Editing a minibinder against TonB

The target is the energy transducer TonB from an unclassified Sphingomonas.

Target sequence: MTFSPALIFLGLVLGAQAPAPDPAPLGPGWQAVSLPDGAELRYLPPPVSEADYPARARRIDAQGTSLLRLQVDPSGKIRDCAIARSSGFPVLDEHACLLYRSRARFEPRGMTQTITLHAPLTWRLEDPPPPPPATPPGGQ

Starting binder: PTAAELAAMSPAELRAYKRRNRRRKIDVGLVLVPMPGPPGGPFNFSDAEIEAFYRAWVERVRAR

Structure prediction before any mutation:
């Protein structure tokens, strides 16, 4: 006997139950989507900032949620972007598809067919935050 | 404007200030994933599933 048998038995206790592990580490902002056929789709939502709010939409206070219907092929190309449910404003809906077509990324893994997915994009105008409490001028 | 200046505004003045200074938010959601089902089947959402996803999304954004 060259080694302690107790170390061998400790390994056996640890293998009993693991919940499915989290997907392999993703880059910042990436998400993993499990598909019913066992494939995976890695997905980067379009990066957005307040500058992407169309000026025309701001002028008319247009707000709402665009629900997009995307068709994504096995190479990760968006083959189609349609409006499954309108925000109520075509200017917002059209810009949502533009953001997805130009900025979203899809990285399929094991995918063998074009799939249809839905992606929401919500446009909001929020009241400004309250100002911070006043700090008195120095010298008091 | 300071907190004191905001507190001194009439309701109409405060509404105008807020309108001019509203923040623009764009919330991008997670792509809808089909319910688990037979391998190799089409990924078809019913209208009810799409509506439930939409309403859940809107509720999550509203809670932010």
């Amino acid at each position: 006997m060259t080694f302690s048998p107790a170390l061998i038995f400790l390994g056996l206790v640890l293998g009993a139950q693991a919940p499915a592990p989290d997907p392999a580490p993703l880059g910042p902002g990436w998400q993993a989507v499990s598909l019913p056929d066992g494939a995976e789709l890695r997905y980067l939502p379009p990066p957005v900032s307040e500058a992407d709010y169309p000026a025309r939409a701001r002028r008319i206070d247009a707000q709402g949620t665009s629900l997009l219907r995307l068709q994504v092929d096995p190479s990760g190309k968006i083959r189609d972007c349609a409006i499954a449910r309108s925000s109520g404003f075509p200017v917002l809906d059209e810009h949502a598809c533009l953001l997805y077509r130009s900025r979203a990324r899809f990285e399929p893994r094991g995918m063998t067919q074009t799939i249809t997915l839905h992606a929401p994009l919500t446009w909001r105008l929020e009241d400004p935050p309250p100002p911070p409490p006043a700090t008195p001028p120095g010298g008091q | 404007p300071t907190a004191a200046e905001l507190a001194a505004m009439s309701p109409a003045e405060l509404r105008a200030y807020k309108r001019r200074n509203r923040r623009r938010k764009i919330d991008v959601g997670l792509v809808l994933v089909p319910m688990p089902g037979p391998p190799g089947g089409p990924f078809n959402f019913s209208d009810a599933e799409i509506e439930a996803f939409y309403r859940a999304w809107v509720e999550r954004v509203r809670a932010r």

Nothing here is measured in the lab: all structures and binding effects are computational predictions.

Step 1 edits the starting binder, our current lead. R22H/R23W/E51D vs. that lead: predicted to be far weaker. Originally, binder Arg22 forms a salt bridge with target Asp61, Arg23 pairs its backbone with target Glu126, and Glu51 bridges to target Arg85. The variant has no reliable docked position, so its contacts can't tell us which edit hurts.

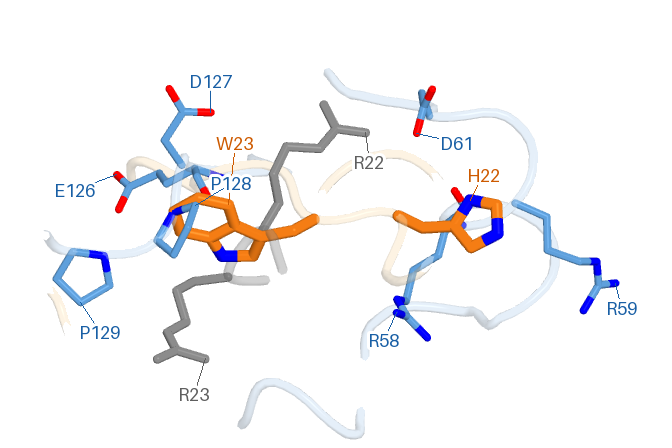
R23W and R22H overlaid on the earlier pose near target Asp61, Glu126 and Pro129, with old side chains gray, new ones orange and target residues blue. In every panel, a dashed line is a polar contact in that particular model; the description keeps to bonds found in a majority of the models.

Step 2 is K18E/D27F/F43L, which I'd call a big loser for predicted binding. In the lead, binder Lys18 rests on target Pro128, Asp27 in the first strand pairs with target Arg124, and loop residue Phe43 lies against target Pro36 and Ile115. The edits reverse one charge, erase another and shrink a hydrophobic group. With no dependable pose afterward, the cause stays open.

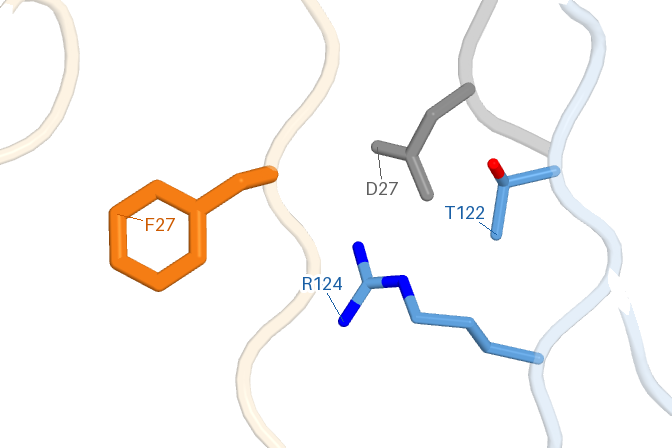
D27F overlaid on the earlier pose, beside target Thr122 and Arg124.

For step 3, R22T/D27H/V31P, the model expects binding to fall sharply. The binder gives up the charges that pair with target Asp61 and Arg124, and proline replaces a loop valine touching target Tyr43 and Leu117. Losing both salt bridges could be costly, but this complex is also too uncertain to read.

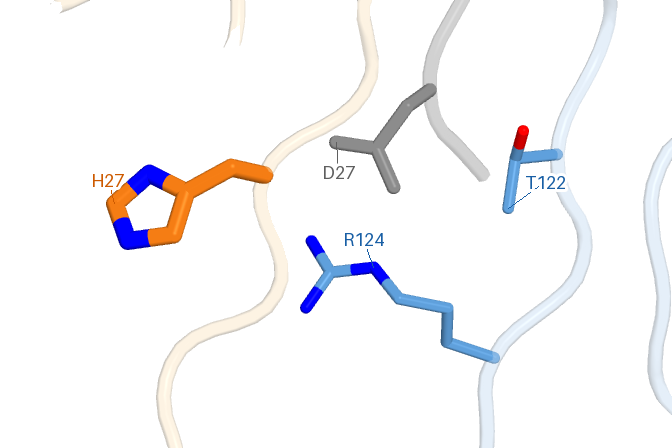
D27H overlaid on the earlier pose, beside target Thr122 and Arg124.

The short version for step 4, P34S/F43Y: likely better binding. Pro34, in the binder's second strand, only grazes target Pro36. Serine has the backbone NH that proline lacks, and it forms a backbone hydrogen bond with target Thr116. Binder Tyr43 keeps the contact with target Pro36 and adds a hydrogen bond to the backbone of target Ser34. Either bond could help, and both edits carry forward as the current lead.

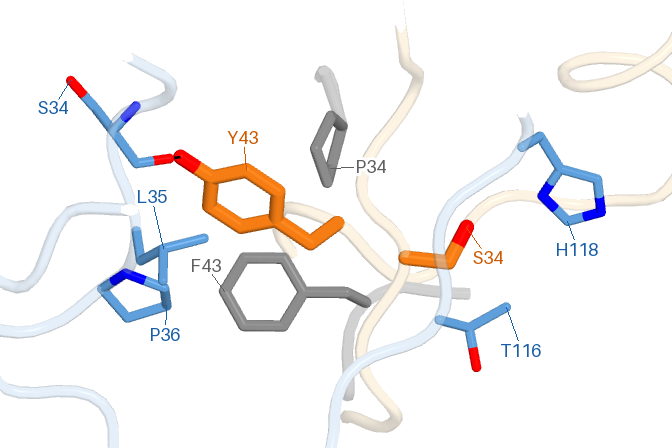
F43Y and P34S near target Ser34, Pro36 and Thr116, with the earlier binder overlaid on the variant's pose.

Step 5's change: R19Y/I26N. Predicted effect on the binder's hold: neither tighter nor looser. In the binder's second helix, Tyr19 trades arginine's salt bridge with target Asp61 for a hydrogen bond and packing. On the first strand, Ile26 touches target Val48, Asp52, Tyr53, Leu121 and Trp123, while asparagine keeps only Val48 and Trp123. This largely hydrophobic patch apparently tolerates a neutral polar group. The lead stays.

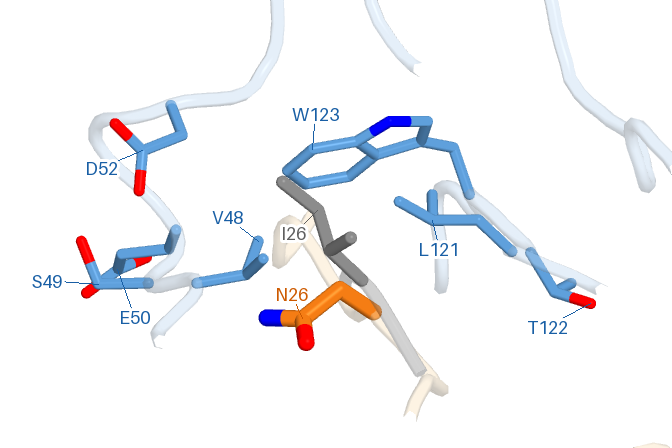
I26N among target Val48, Asp52, Leu121 and Trp123.

Step 6, R19N/S34D/V61T vs. the current lead: predicted weaker. Binder Asn19 loses arginine's links to target Arg59 and Asp61. Asp34 keeps the backbone bond to target Thr116, but binder Tyr43 loses its bond to target Ser34. In the third helix, Thr61 touches target Thr122 without valine's additional contact with Arg124. Any of these losses may contribute.

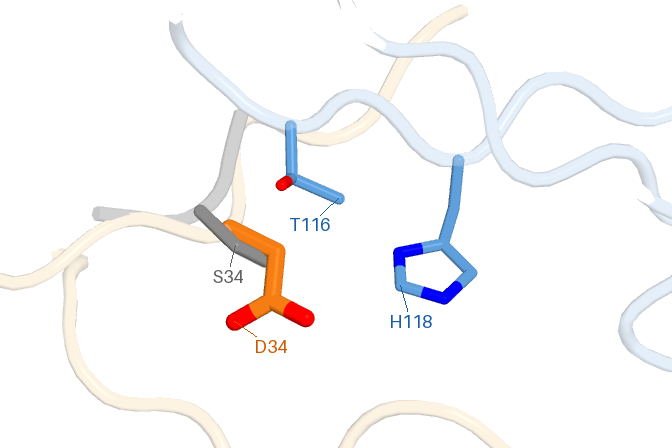
S34D beside target Thr116 and His118.

I'd call step 7, T2Y/K18F/K25W, neutral for predicted binding. Binder position 2 goes from a glancing contact to nothing steady. Phe18 reaches target Pro131 as well as Pro128. Trp25 keeps lysine's backbone pairing with target Arg124 and hydrogen-bonds to Glu126. Backbone pairing can survive a side-chain swap, which may explain the tolerance. None of these edits is kept.

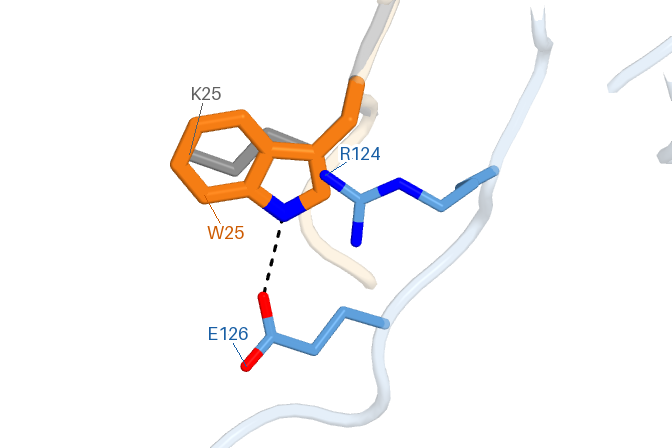
K25W beside target Arg124 and Glu126.

For step 8, R19K/V33F, the model expects binding to hold. Binder Lys19 keeps the positive charge but hardly reaches target Arg59 and Asp61. In the second strand, phenylalanine retains valine's contacts with target Leu35 and Leu117 and trades Val33 for Pro36 and Ile115. Meanwhile, binder Met35 loses target Ile115, so the larger ring may just redistribute the packing.

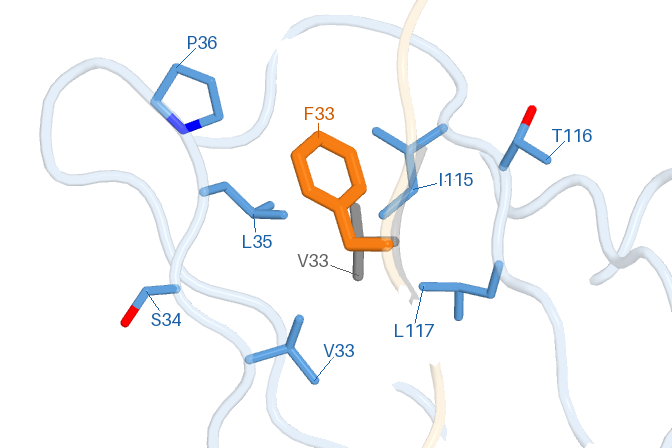
V33F among target Val33, Leu35, Pro36, Ile115 and Leu117.

The short version for step 9, Y17F/G29A/V61T: likely much worse binding. Binder Phe17 loses tyrosine's faint contact with target Pro128, and Thr61 again loses target Arg124. In the loop between the strands, Gly29 bonds to target Gln31, whereas alanine bonds to and rests on Pro120. These shifts don't explain so large a drop. The loop may need glycine's flexibility, though V61T has now appeared in two setbacks.

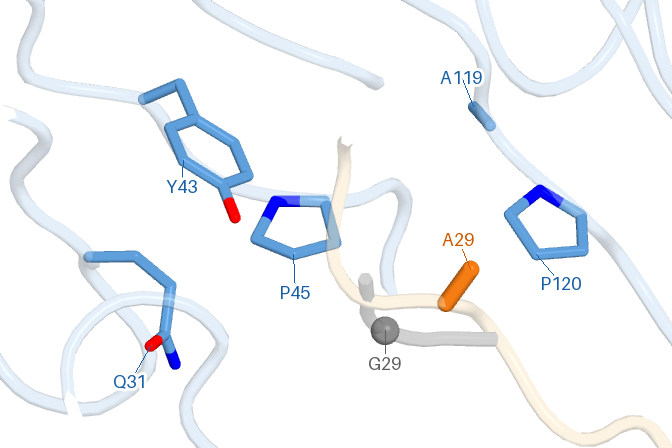
G29A near target Gln31 and Pro120.

Step 10's change: K18L/V31L/S34T. Predicted effect on the hold: essentially none. Binder Leu18 sits on target Pro128 as lysine does, and Leu31 meets the same target Tyr43, Leu117 and Ala119 as valine. Thr34 preserves the backbone bond to target Thr116 and adds a hydrogen bond to His118. Each replacement seems to do its predecessor's job, and the lead is unchanged.

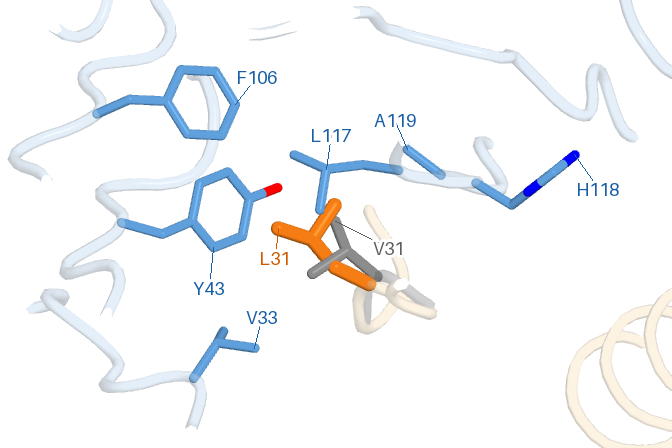
V31L against target Tyr43, Leu117 and Ala119.

Step 11, V31P/L32I vs. the current lead: predicted equivalent. Binder Pro31 covers the same target Tyr43, Leu117 and Ala119 as valine, and Ile32 keeps leucine's backbone bond to target His118 while adding some packing. Proline seems to fit this loop, which suggests it was not the sole problem in step 3.

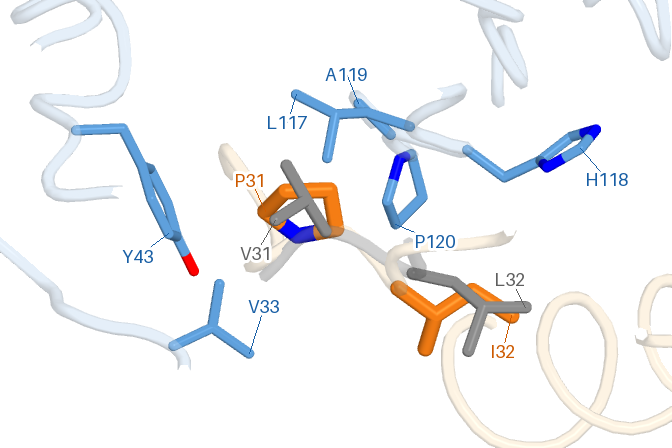
V31P and L32I near target Tyr43, Leu117, His118 and Ala119.

I'd call step 12, M35F/F53L, a loser for predicted binding. In the binder's second strand, Phe35 matches methionine's contacts with target Pro36, Gln113 and Ile115. In the third helix, Phe53 lies against target His118 and Pro120, while leucine makes no lasting contact. That loss is the more visible suspect, but the two edits aren't separated.

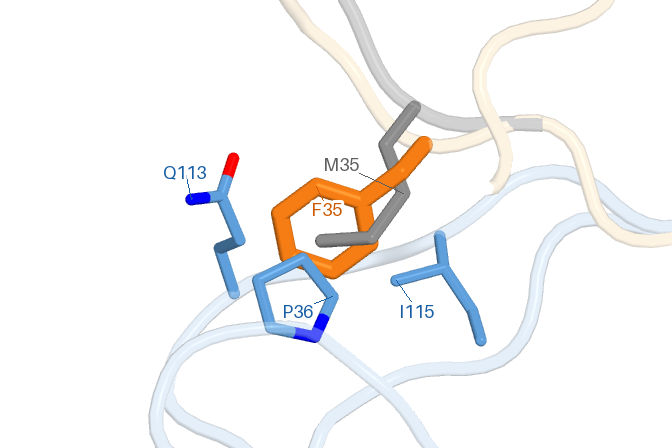
M35F beside target Pro36, Gln113 and Ile115.

For step 13, I26E/F53L, the model expects binding to fall steeply. Binder Leu53 again sits out of contact. Glu26 keeps target Val48 and Trp123 and gains Ser49, but loses Asp52, Tyr53 and Leu121. Binder Arg24 also loses its salt bridge with target Glu50. Since neutral asparagine was tolerated at 26, I suspect the negative charge, which is ill suited to a greasy patch bordered by acidic residues.

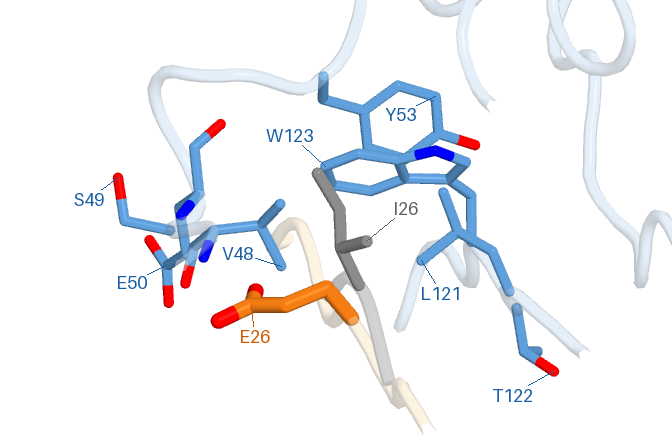
I26E among target Val48, Ser49, Glu50, Tyr53 and Trp123.

The short version for step 14, R22F/L30Y: likely no change. Binder Phe22 gives up the salt bridge with target Asp61, keeps packing on Leu125 and Glu126, and adds Asp127. Binder Lys18 picks up a salt bridge with that aspartate, perhaps compensating. In the loop, Tyr30 settles against target Gln31, which leucine only brushes.

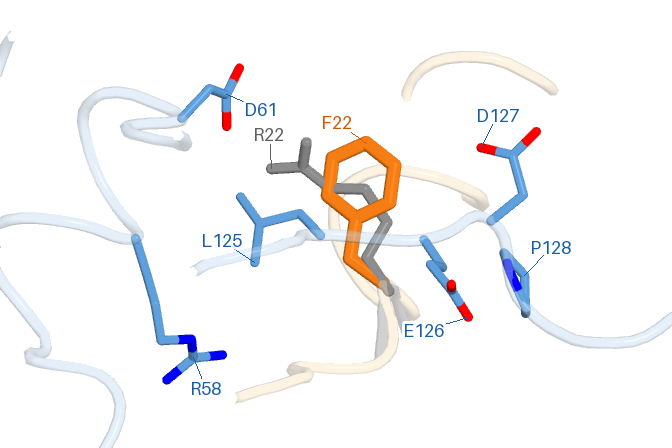
R22F near target Asp61, Leu125, Glu126 and Asp127.

Step 15's change: M35L/Y54F. Predicted effect on the hold: about the same as before. Binder Leu35 keeps target Pro36 and Ile115 but lets go of Gln113. In the third helix, Phe54 loses tyrosine's hydrogen bond to target Arg85 while still packing on Thr65, Leu67 and Arg85. The hydroxyl looks dispensable as long as the ring remains.

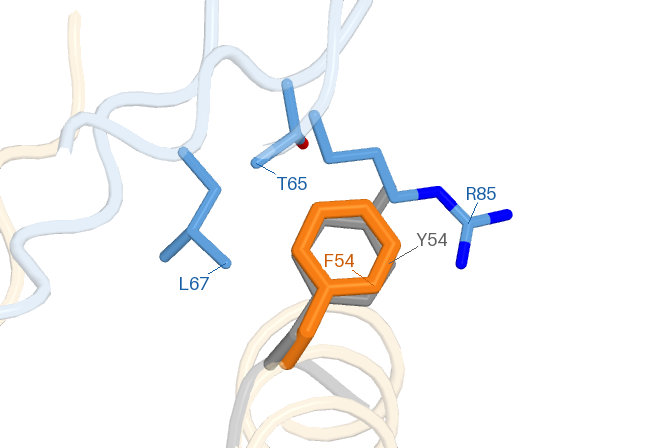
Y54F against target Thr65, Leu67 and Arg85.

Step 16, R22L/F53R/Y54F vs. the current lead: predicted equivalent. Of arginine's target partners, binder Leu22 keeps only Leu125, and Phe54 behaves as before. Binder Arg53 loses target His118 and Pro120, just as leucine did, yet the prediction holds. Lost packing at 53 therefore seems insufficient to explain steps 12 and 13, and the contacts don't show why this variant fares better than those.

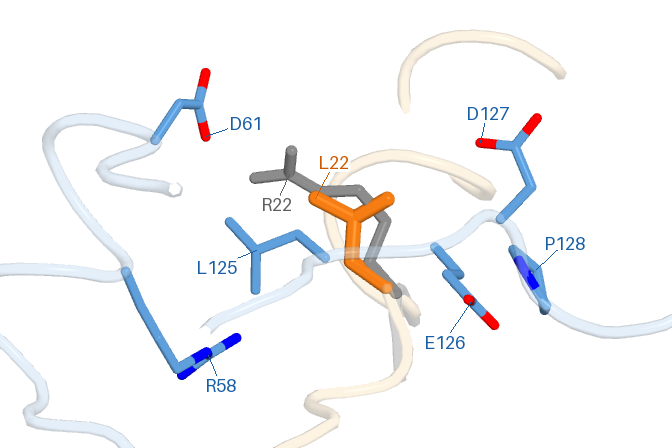
R22L near target Asp61, Leu125 and Glu126.

I'd call step 17, R19Y/E51K, neutral for predicted binding. Binder Tyr19 merely rests on target Asp61 in place of the salt bridge. In the third helix, Lys51 turns an attraction to target Arg85 into a meeting of like charges. Neither salt bridge seems essential, perhaps because water screens these charges.

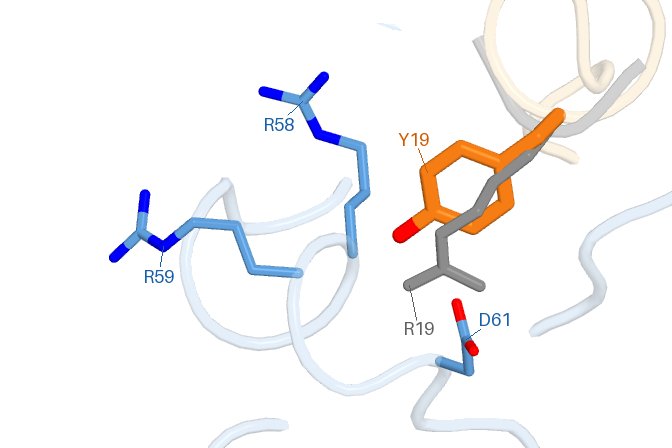
R19Y near target Arg58, Arg59 and Asp61.

For step 18, D27Y/L32T/Y43L, the model expects binding to stay level. Binder Tyr27 keeps the backbone bond to target Thr122 and replaces the salt bridge to Arg124 with packing and a hydrogen bond. That polar tip might distinguish it from step 2's phenylalanine, though the accompanying edits differ. Thr32 stays paired with target His118. Binder Leu43 loses the bond to target Ser34 and only skims Pro36, a loss the other edits may offset. The step 4 design remains the lead.

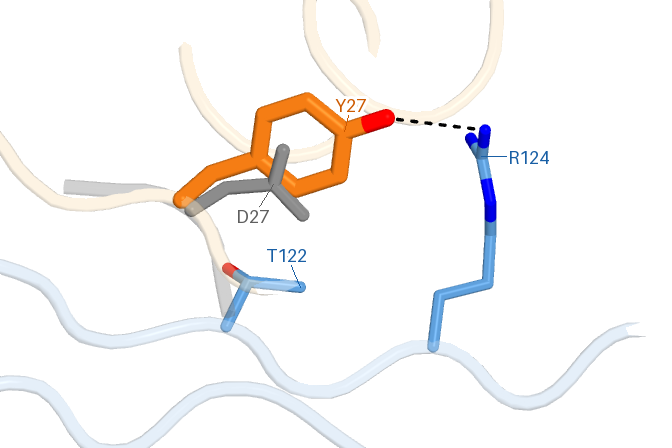
D27Y beside target Thr122 and Arg124.

The short version for step 19, R24N/P36Y/F53Y: likely better binding. Binder Arg24 bridges to target Glu50 but sits close to the like charge of Arg58. Asparagine gives up the bridge, keeps the bond to Glu50's backbone and hydrogen-bonds to Arg58. Binder Pro36 has no stable partner, whereas tyrosine reaches from that loop to target Leu35, Pro36, Met111, Gln113 and Ile115, and bonds to the backbone of Thr112. Binder Tyr53 keeps target Pro120 and trades His118 for Val13. Relieved repulsion and added packing are both plausible reasons, and all three edits are kept together.

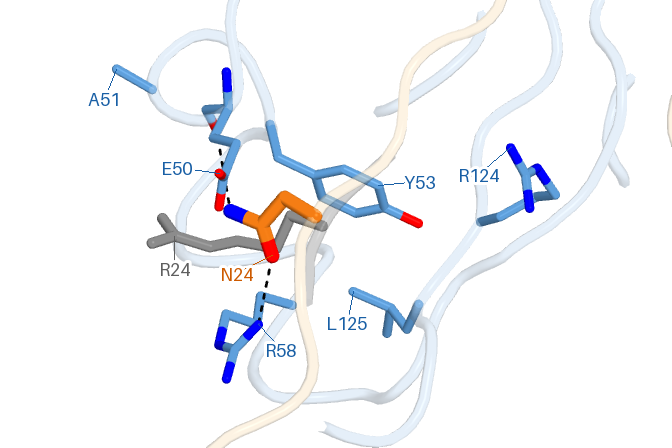
R24N near target Glu50, Tyr53 and Arg58.

That makes the best design R24N/P34S/P36Y/F43Y/F53Y, with a confidently modelled interface and far better predicted binding than the start.

Final binder: PTAAELAAMSPAELRAYKRRNRRNKIDVGLVLVSMYGPPGGPYNFSDAEIEAYYRAWVERVRAR

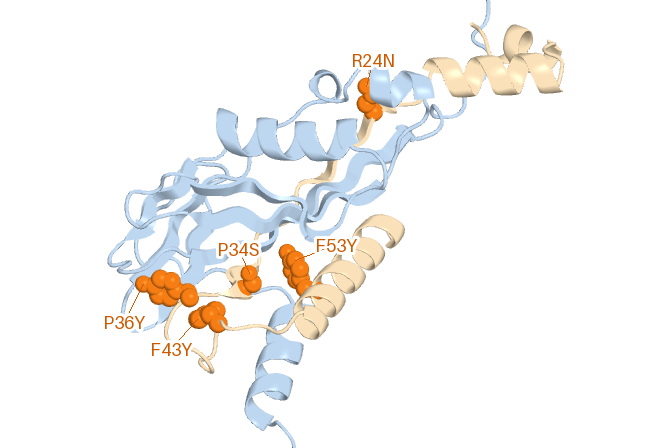
The final complex, with the target pale blue, the binder pale orange and side chains that differ from the start as orange spheres.

So what does this target want? The predictions favor a binder that pairs its backbone along the target's Thr116 to Glu126 stretch, using binder positions 23, 25, 27, 29, 32, 34 and 35. Several of these accept varied side chains. Position 34 appears to suit serine or threonine, which supply a backbone NH.

Around that pairing, the predictions favor an uncharged residue at binder 26, where isoleucine covers target Val48, Leu121 and Trp123, and nonpolar residues at 31 and 33 against target Leu117. The best design places tyrosines at binder 36 and 43 around target Pro36, another at 53 on target Pro120, and neutral asparagine at 24 beside target Arg58. Either tyrosine or phenylalanine serves at binder 54, against target Leu67 and Arg85. The salt bridges from binder 19, 22, 27 and 51 each look replaceable.

The predictions argue for avoiding a negative charge at binder 26, leucine at 53, threonine at 61, alanine in place of Gly29, and stripping the charges from 22 and 27 together. Each appears only alongside other edits, so these are cautions rather than isolated causes.